# Substitutions in a minibinder against an RNase H type-1 domain

The target was an RNase H type-1 domain-containing protein from Pleocyemata, possibly a single domain of that protein.

Target sequence: MRQHAFMAMAQVTEPDSVVYYTDGSADPDSGRTGAAAITRGAEVCERTPDHCSTLQTELVAILLALEHAQHRRERTVVLHTDSRTGLQALQQPYPSDNVGLVTAILGSLQSLAAQGRRVRLNWIPSHVGVRGNEAADAAASGPQVTRHVPPSLS

The starting design was a 64-residue minibinder: MLYRYLFLFQDKDNWIYVYAKESPKGELTEEEIQEVLEEFLKELKEEDPDLDPIIVKIIVHKMN

Co-folded model of the target and the binder:
């Protein structure tokens, strides 16, 4: 019994996963905004149009991660964001703001799930010092063309 | 006529779990949707018995 339960758990535990950390940033003094999605061994950073709201930059970061994941082969996609409002926006039955971004994100989720990929989205607290999330935040607020991830968060 | 469904489940700890179902025979009936929901919930709880997920959104996309 214990032997069979152990084997069953091993079968459902996927070693084949990719984890993204996303964040957006805005500089209120300059109006510069940016978005980043970081995974092990890869990053995607994008400068967003000036004066994008915090929510808009966070949604762009989520979309960047999901679009990058389309080209990966891992069965499980995990995305961590510190944007509770971004995740709440995806759940609204009748979105009235950022409809284009929300629609694109939902479409990307549809595509991943239709491929048989398991997608997990998670909220994490800001300023926890998570390696990927801290790097994404720094990229969004720093020089807006950087593609490098700071080496360590803790 | 192909219909694609996206199901978003949420656990209390703000994890969102995404599942998709295709229906080449046309739109799912209300009973069929309920069966799909129960199947995905069972799969989630088998993966992690500590989860207490609820359905928070179902999105329907009609293809062609």
């Amino acid at each position: 019994m214990r032997q069979h339960a152990f084997m069953a758990m091993a079968q459902v535990t996927e070693p084949d996963s990719v984890v993204y950390y996303t964040d957006g940033s805005a500089d209120p003094d300059s109006g510069r905004t940016g978005a980043a999605a970081i995974t092990r061994g890869a990053e995607v950073c994008e400068r967003t149009p000036d004066h994008c709201s915090t929510l808009q930059t966070e949604l762009v970061a989520i979309l960047l991660a999901l679009e990058h994941a389309q080209h990966r082969r891992e069965r499980t996609v995990v995305l961590h964001t510190d944007s509770r409002t971004g995740l709440q926006a995806l759940q609204q039955p009748y979105p009235s703001d950022n409809v284009g971004l929300v629609t694109a994100i939902l479409g990307s989720l549809q595509s991943l799930a239709a491929q048989g990929r398991r997608v997990r989205l998670n909220w994490i607290p800001s300023h926890v010092g998570v390696r990927g999330n801290e790097a994404a935040d720094a990229a969004a607020s720093g020089p807006q063309v950087t593609r490098h991830v700071p080496p360590s968060l803790s | 006529m192909l219909y694609r469904y996206l199901f978003l489940f949420q656990d209390k700890d703000n994890w969102i779990y995404v599942y998709a179902k295709e229906s080449p025979k046309g739109e799912l009936t209300e009973e069929e949707i309920q069966e799909v929901l129960e199947e995905f919930l069972k799969e989630l709880k088998e993966e992690d018995p500590d989860l207490d997920p609820i359905i928070v959104k179902i999105i329907v996309h009609k293809m062609n």

The site combined an exposed target strand, running from Arg118 to Asn122, with helical surfaces around Leu90 and Gln110. Ile16 and Val18 of the binder's second strand made backbone hydrogen bonds with target Leu121 and Val119, and binder Glu47 formed salt bridges with target Arg118 and Arg120.

Every structure and effect on binding described here came from computational prediction, not measurement. Each variant was built on, and compared with, the best design so far, called the incumbent.

## Asp13→Tyr/Asn14→Gly/Tyr17→His

Predicted affinity was higher with Asp13→Tyr/Asn14→Gly/Tyr17→His, and this variant became the incumbent. In a binder loop, Asp13 had only grazed target Asn122, whereas Tyr13 lay against target His4. Gly14 kept a faint contact with target Leu121, and His17 rested on target Arg120 as tyrosine had. Binder His61 also gained a hydrogen bond to target Gln110. The new aromatic contact may have helped, but no single substitution could be credited.

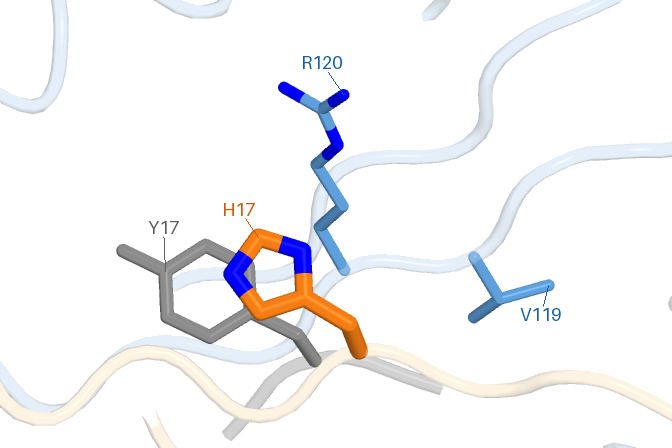
Tyr17→His beside target Val119 and Arg120, with the old side chain gray, the new one orange and target residues blue. The close-ups each come from a single predicted structure, whose polar contacts are dashed; some don't hold up in repeat predictions, and the text doesn't count them.

## Tyr13→Thr

Tyr13→Thr came out behind in the prediction. Threonine lost the contact with target His4, and binder Trp15 came away from target Val12 and Leu121. A short polar side chain may have supported this end of the interface less well than a ring.

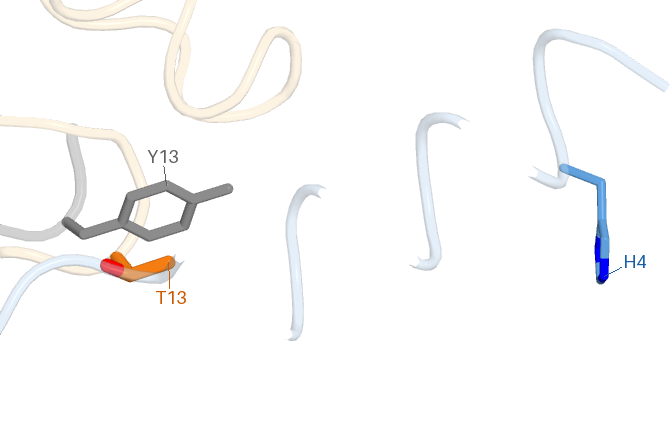
Tyr13→Thr, shown with target His4.

## Tyr13→Asp/Gly14→Asn/Lys42→Arg

Tyr13→Asp/Gly14→Asn/Lys42→Arg was predicted to destabilize the complex, and no reliable binding arrangement emerged. It restored the starting residues at binder positions 13 and 14, removing the ring that had met target His4, and altered a helix position with no steady target contact. Losing the ring was a plausible cause, though not an isolated one.

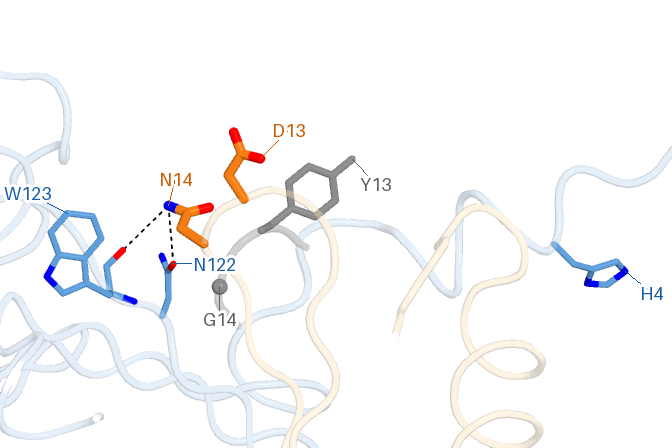
Tyr13→Asp and Gly14→Asn, with target His4, Asn122 and Trp123.

## Lys57→Arg

Lys57→Arg left predicted affinity essentially unchanged, so the incumbent stayed. On the binder's third strand, arginine kept lysine's hydrogen bonds to the backbone of target Leu90 and Gln92 and spread its packing from Gln91 to Leu90, Gln92 and Pro93. Binder His61 lost its bond to target Gln110. Either long, positively charged donor apparently suited this spot.

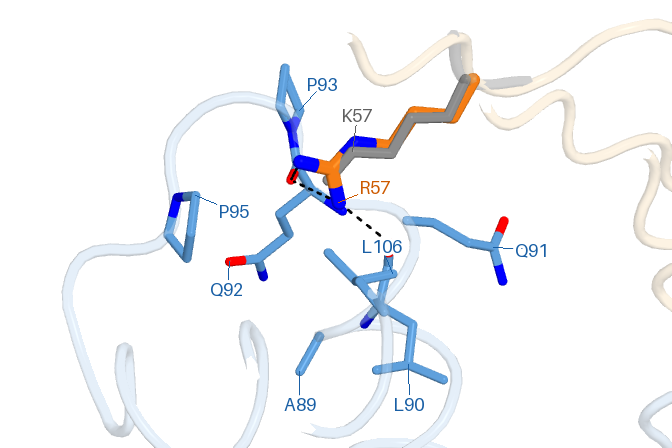
Lys57→Arg among target Ala89, Leu90, Gln91, Gln92, Pro93, Pro95 and Leu106.

## Leu6→Asp/Glu47→Gln/Lys57→Phe

The predicted effect of Leu6→Asp/Glu47→Gln/Lys57→Phe was strongly negative, and the binder could not be placed with confidence. Aspartate put a charge where leucine had touched target Leu109 and Gln110. Glutamine removed the charge that had paired with target Arg118 and Arg120, and phenylalanine could not donate lysine's hydrogen bonds. Any of these could have contributed.

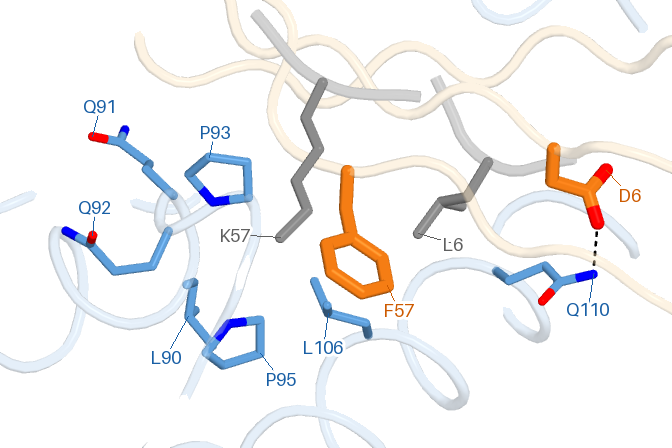
Lys57→Phe and Leu6→Asp, with target Leu90, Gln91, Gln92, Pro93, Pro95, Leu106 and Gln110.

## Gln10→Leu/Glu47→Arg/Lys57→Glu

Gln10→Leu/Glu47→Arg/Lys57→Glu came out far behind in the prediction, with no trustworthy model of the complex. Binder Gln10 had merely brushed target Gln91, so the charge reversals were likelier causes. Arg47 would be expected to repel the target's arginines, and Glu57 to clash electrostatically with backbone carbonyls that had accepted bonds from lysine.

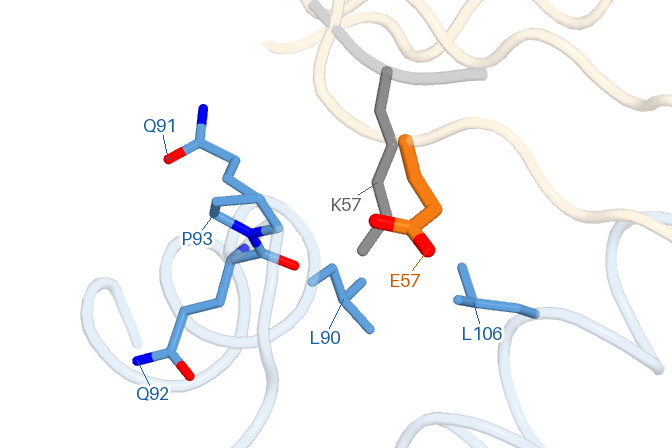
Lys57→Glu near target Leu90, Gln91, Gln92, Pro93 and Leu106.

## Leu6→Ala

Leu6→Ala made little difference to predicted affinity and was not kept. On the binder's first strand, alanine still touched target Gln110 but no longer reached Leu109, while binder Ala20 gained contact with target Ala114. Leucine's full bulk therefore seemed dispensable.

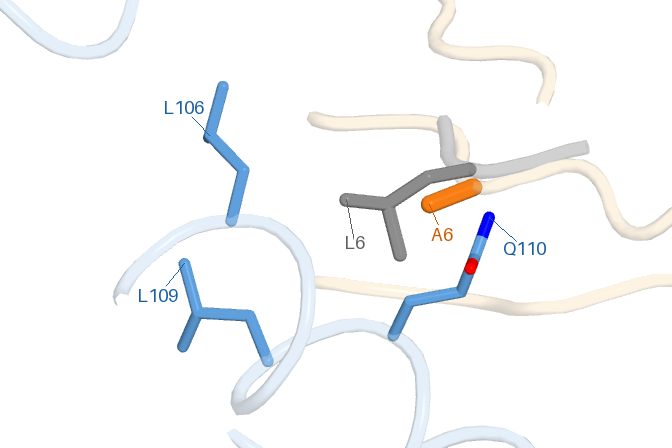
Leu6→Ala facing target Leu106, Leu109 and Gln110.

## Leu6→Tyr/Trp15→Gln/His61→Thr

Predicted affinity was much lower with Leu6→Tyr/Trp15→Gln/His61→Thr, and the binder's position became uncertain. Trp15 had covered a broad target patch including Val78, His80 and Arg120 through Asn122, which glutamine probably could not fill. However, Tyr6 may also have crowded the target helix, and Thr61 replaced a histidine bonded to target Gln110, so the causes remained entangled.

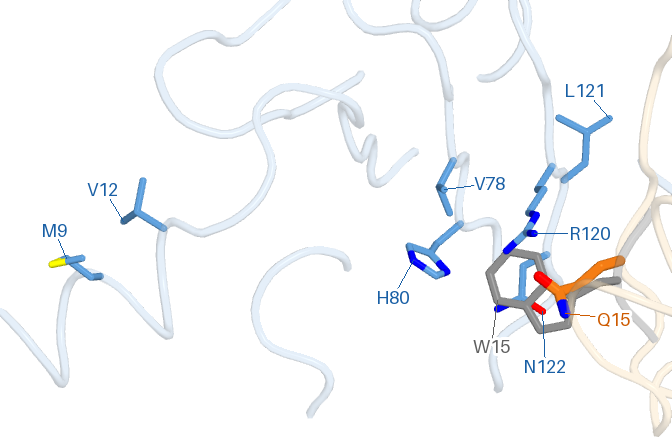
Trp15→Gln, with target Met9, Val12, Val78, His80, Arg120, Leu121 and Asn122.

## Gln10→Ser

Gln10→Ser came out level with the incumbent in the prediction and was set aside. Serine gave up a marginal contact with target Gln91, and binder Ile16 regained packing against target Leu87. Gln10 appeared to contribute little.

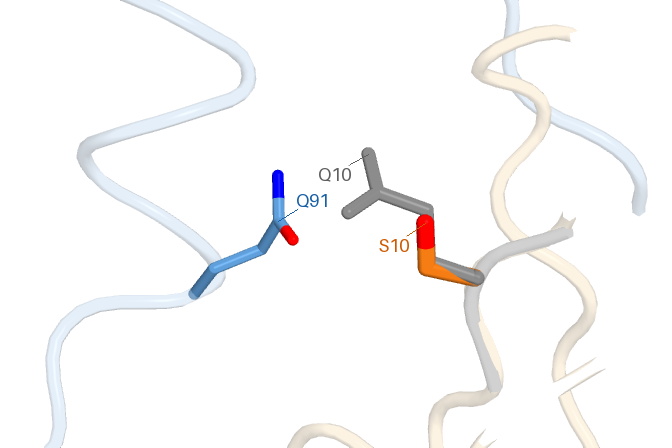
Gln10→Ser, shown with target Gln91.

## Ala20→Val

Ala20→Val was predicted to destabilize the complex severely, leaving no credible docked arrangement. Alanine, on the binder's second strand, had sat directly against Ala113 of a target helix. Two alanines allow a very close approach, so valine's extra methyl groups probably did not fit.

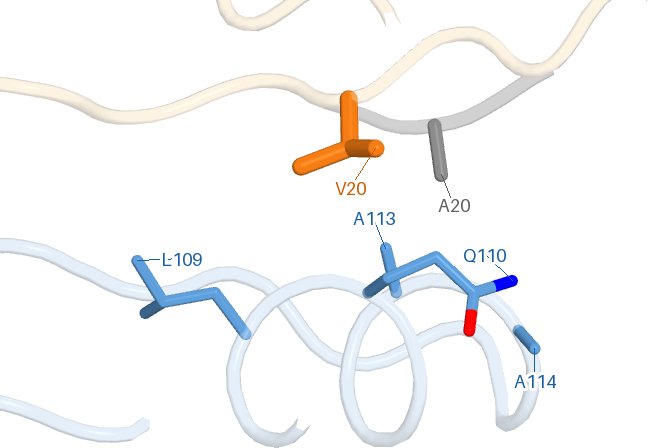
Ala20→Val beside target Leu109, Gln110, Ala113 and Ala114.

## Arg4→Lys

The predicted effect of Arg4→Lys was positive, and the variant became the incumbent. Lysine kept the first strand's packing against target Gln110, but the backbone hydrogen bond to that residue disappeared. So did binder His61's bond to Gln110 and Trp15's contacts with target Val12 and Leu121. These losses did not explain the gain.

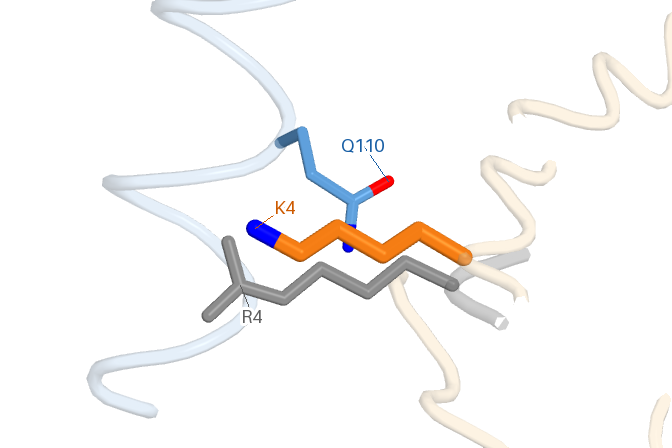
Arg4→Lys next to target Gln110.

## Glu43→Phe

With Glu43→Phe, predicted affinity was lower. Neither side chain at this position in the binder's helix touched the target consistently, so the ring added hydrophobic surface without finding a partner. Binder Lys57 lost its bond to the backbone of target Leu90, but the contacts offered no clear cause.

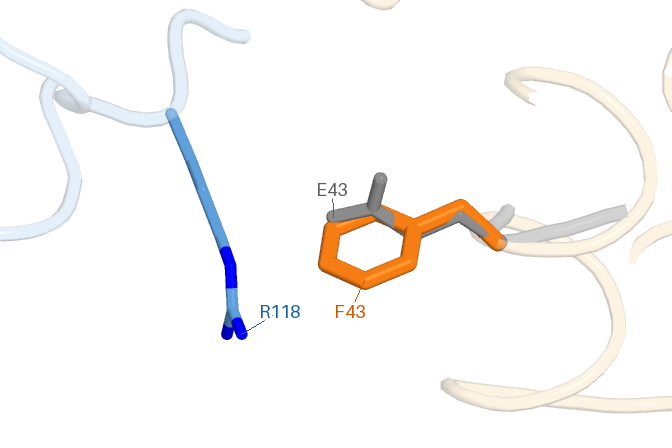
Glu43→Phe, shown with target Arg118.

## Tyr13→Phe

Tyr13→Phe came out far ahead in the prediction and became the incumbent. By this stage Tyr13 had no steady target contact, and phenylalanine made none either. Elsewhere, binder Trp15 regained target Leu121 and Ala20 added target Gln110 and Ala114, while Lys57 lost its hydrogen bonds to the target backbone. Removing the hydroxyl may have acted indirectly, by changing how the second strand settled.

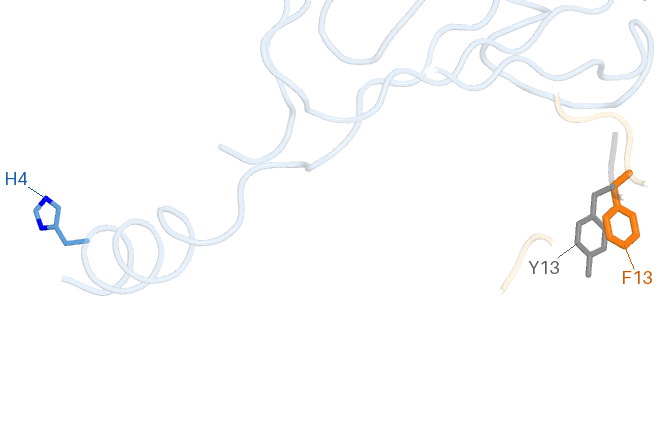
Tyr13→Phe, shown with target His4.

## His61→Glu

His61→Glu had a large negative predicted effect. In the incumbent, this third-strand histidine now bonded to the backbone of target Leu90 and lay against Leu106. Glutamate held no steady contact, and binder Glu22 and Glu47 lost a bond to target Gln110 and packing with Arg118, respectively. A carboxylate probably suited neither a backbone carbonyl nor a leucine.

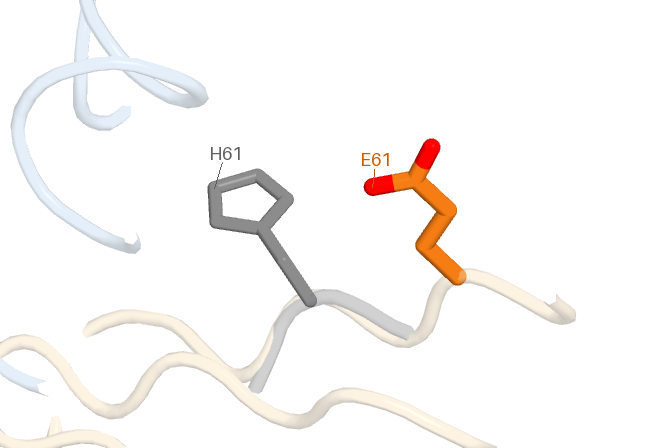
His61→Glu with the old binder laid onto the new pose, where no target residue is close enough to be drawn.

## Gln10→Met/Tyr19→Phe/Glu43→Phe

Gln10→Met/Tyr19→Phe/Glu43→Phe was predicted to destabilize the complex greatly, and no dependable pose was found. All three made peripheral binder positions more hydrophobic: Gln10 had skimmed target Gln91, Tyr19 had skimmed Ala113 and Arg120, and Glu43 had no steady contact. Phe43 had been unfavorable alone, but the contacts did not account for so large a drop.

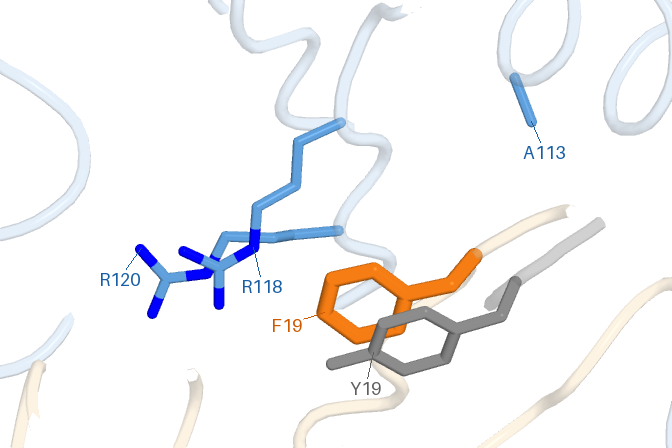
Tyr19→Phe near target Ala113, Arg118 and Arg120.

## Lys4→Arg/Tyr5→Leu/Glu47→Lys

Predicted affinity was far lower for Lys4→Arg/Tyr5→Leu/Glu47→Lys, whose placement on the target was unresolved. Arg4 undid an earlier gain, and Leu5 replaced a residue only lightly touching target Gln110. Lys47 set a positive charge where glutamate had paired with target Arg118. Repulsion was plausible, although position 47 was never changed alone.

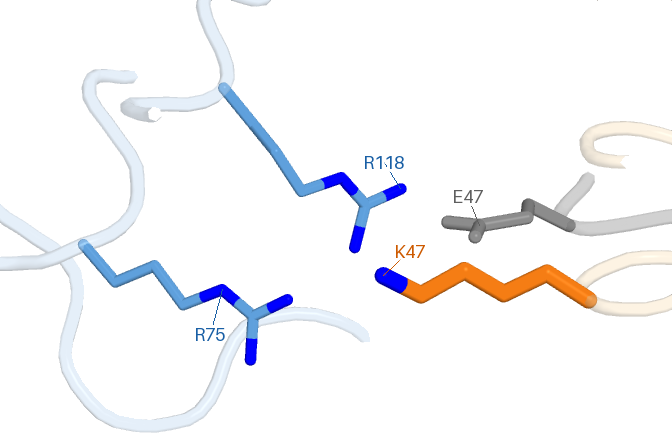
Glu47→Lys, with target Arg75 and Arg118.

## Gly14→Asn

Gly14→Asn had a roughly neutral predicted effect, and glycine was retained. Both residues made only glancing contact with target Leu121 and Asn122, with asparagine also brushing Trp123. In this background, the binder apparently did not depend on glycine's flexibility.

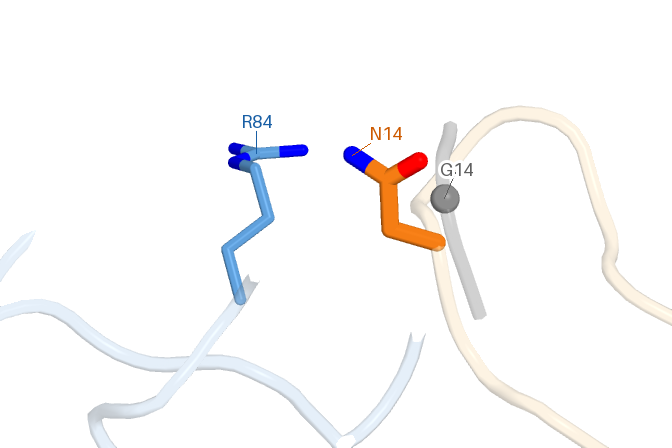
Gly14→Asn, shown with target Arg84.

## Tyr19→Glu

Tyr19→Glu neither raised nor lowered predicted affinity appreciably and was not adopted. Glutamate kept a faint contact with target Ala113, lost the one with Arg120 and formed no salt bridge. An acid near the target's arginines seemed to add little without an actual pairing.

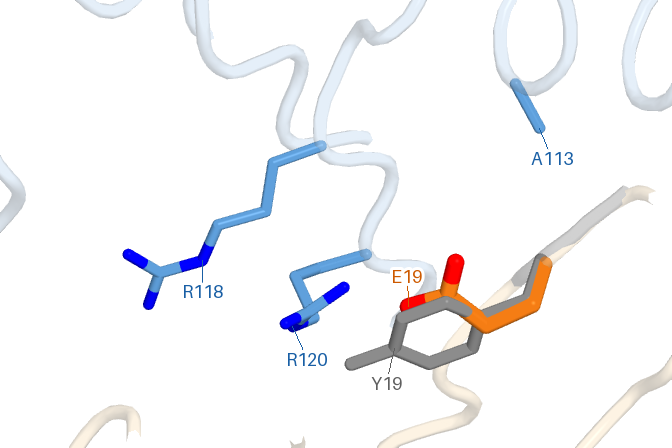
Tyr19→Glu near target Ala113, Arg118 and Arg120.

## The final design and what the target favored

The best design was the Tyr13→Phe variant, which differed from the start by Arg4→Lys/Asp13→Phe/Asn14→Gly/Tyr17→His. It came out far ahead of the starting design in the prediction, with a confidently modelled interface.

Final sequence: MLYKYLFLFQDKFGWIHVYAKESPKGELTEEEIQEVLEEFLKELKEEDPDLDPIIVKIIVHKMN

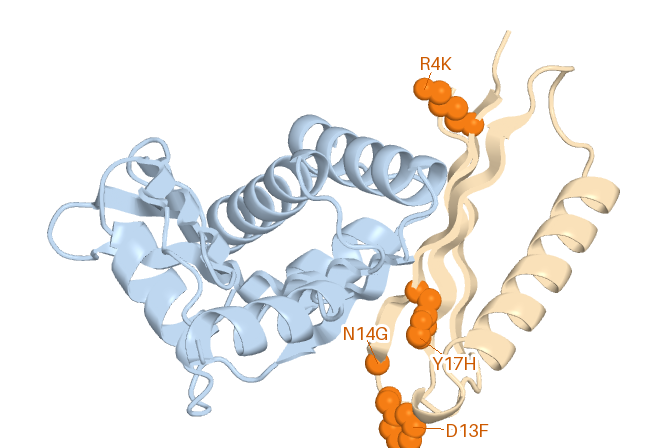
The final complex, with the target pale blue, the binder pale orange and side chains that differ from the start as orange spheres.

The predictions favored a binder built around strand pairing, with hydrophobic Ile16 and Val18 bonded through their backbones to target Leu121 and Val119, and the large ring of Trp15 spanning target Val78, His80 and Arg120. These residues were never varied alone, so their importance was inferred mainly from contacts. Acidic Glu47 and Asp48 complemented target Arg118 and Arg120, and His17 also hydrogen-bonded to Arg120.

Against the target helices, the predictions favored a very small residue at binder position 20, histidine rather than glutamate at 61, and lysine over arginine at 4. Position 6 tolerated leucine or alanine, and 57 lysine or arginine. An aromatic ring did best at loop position 13, especially phenylalanine, despite its lack of steady target contact. Positions 10, 14 and 19 accepted the single substitutions tried.

The clearest things to avoid, according to the predictions, were extra bulk at binder position 20, an acid at 61, threonine at 13 and phenylalanine at 43. Removing or reversing the charge at 47 or 57 also looked risky, though that evidence came only from combined substitutions.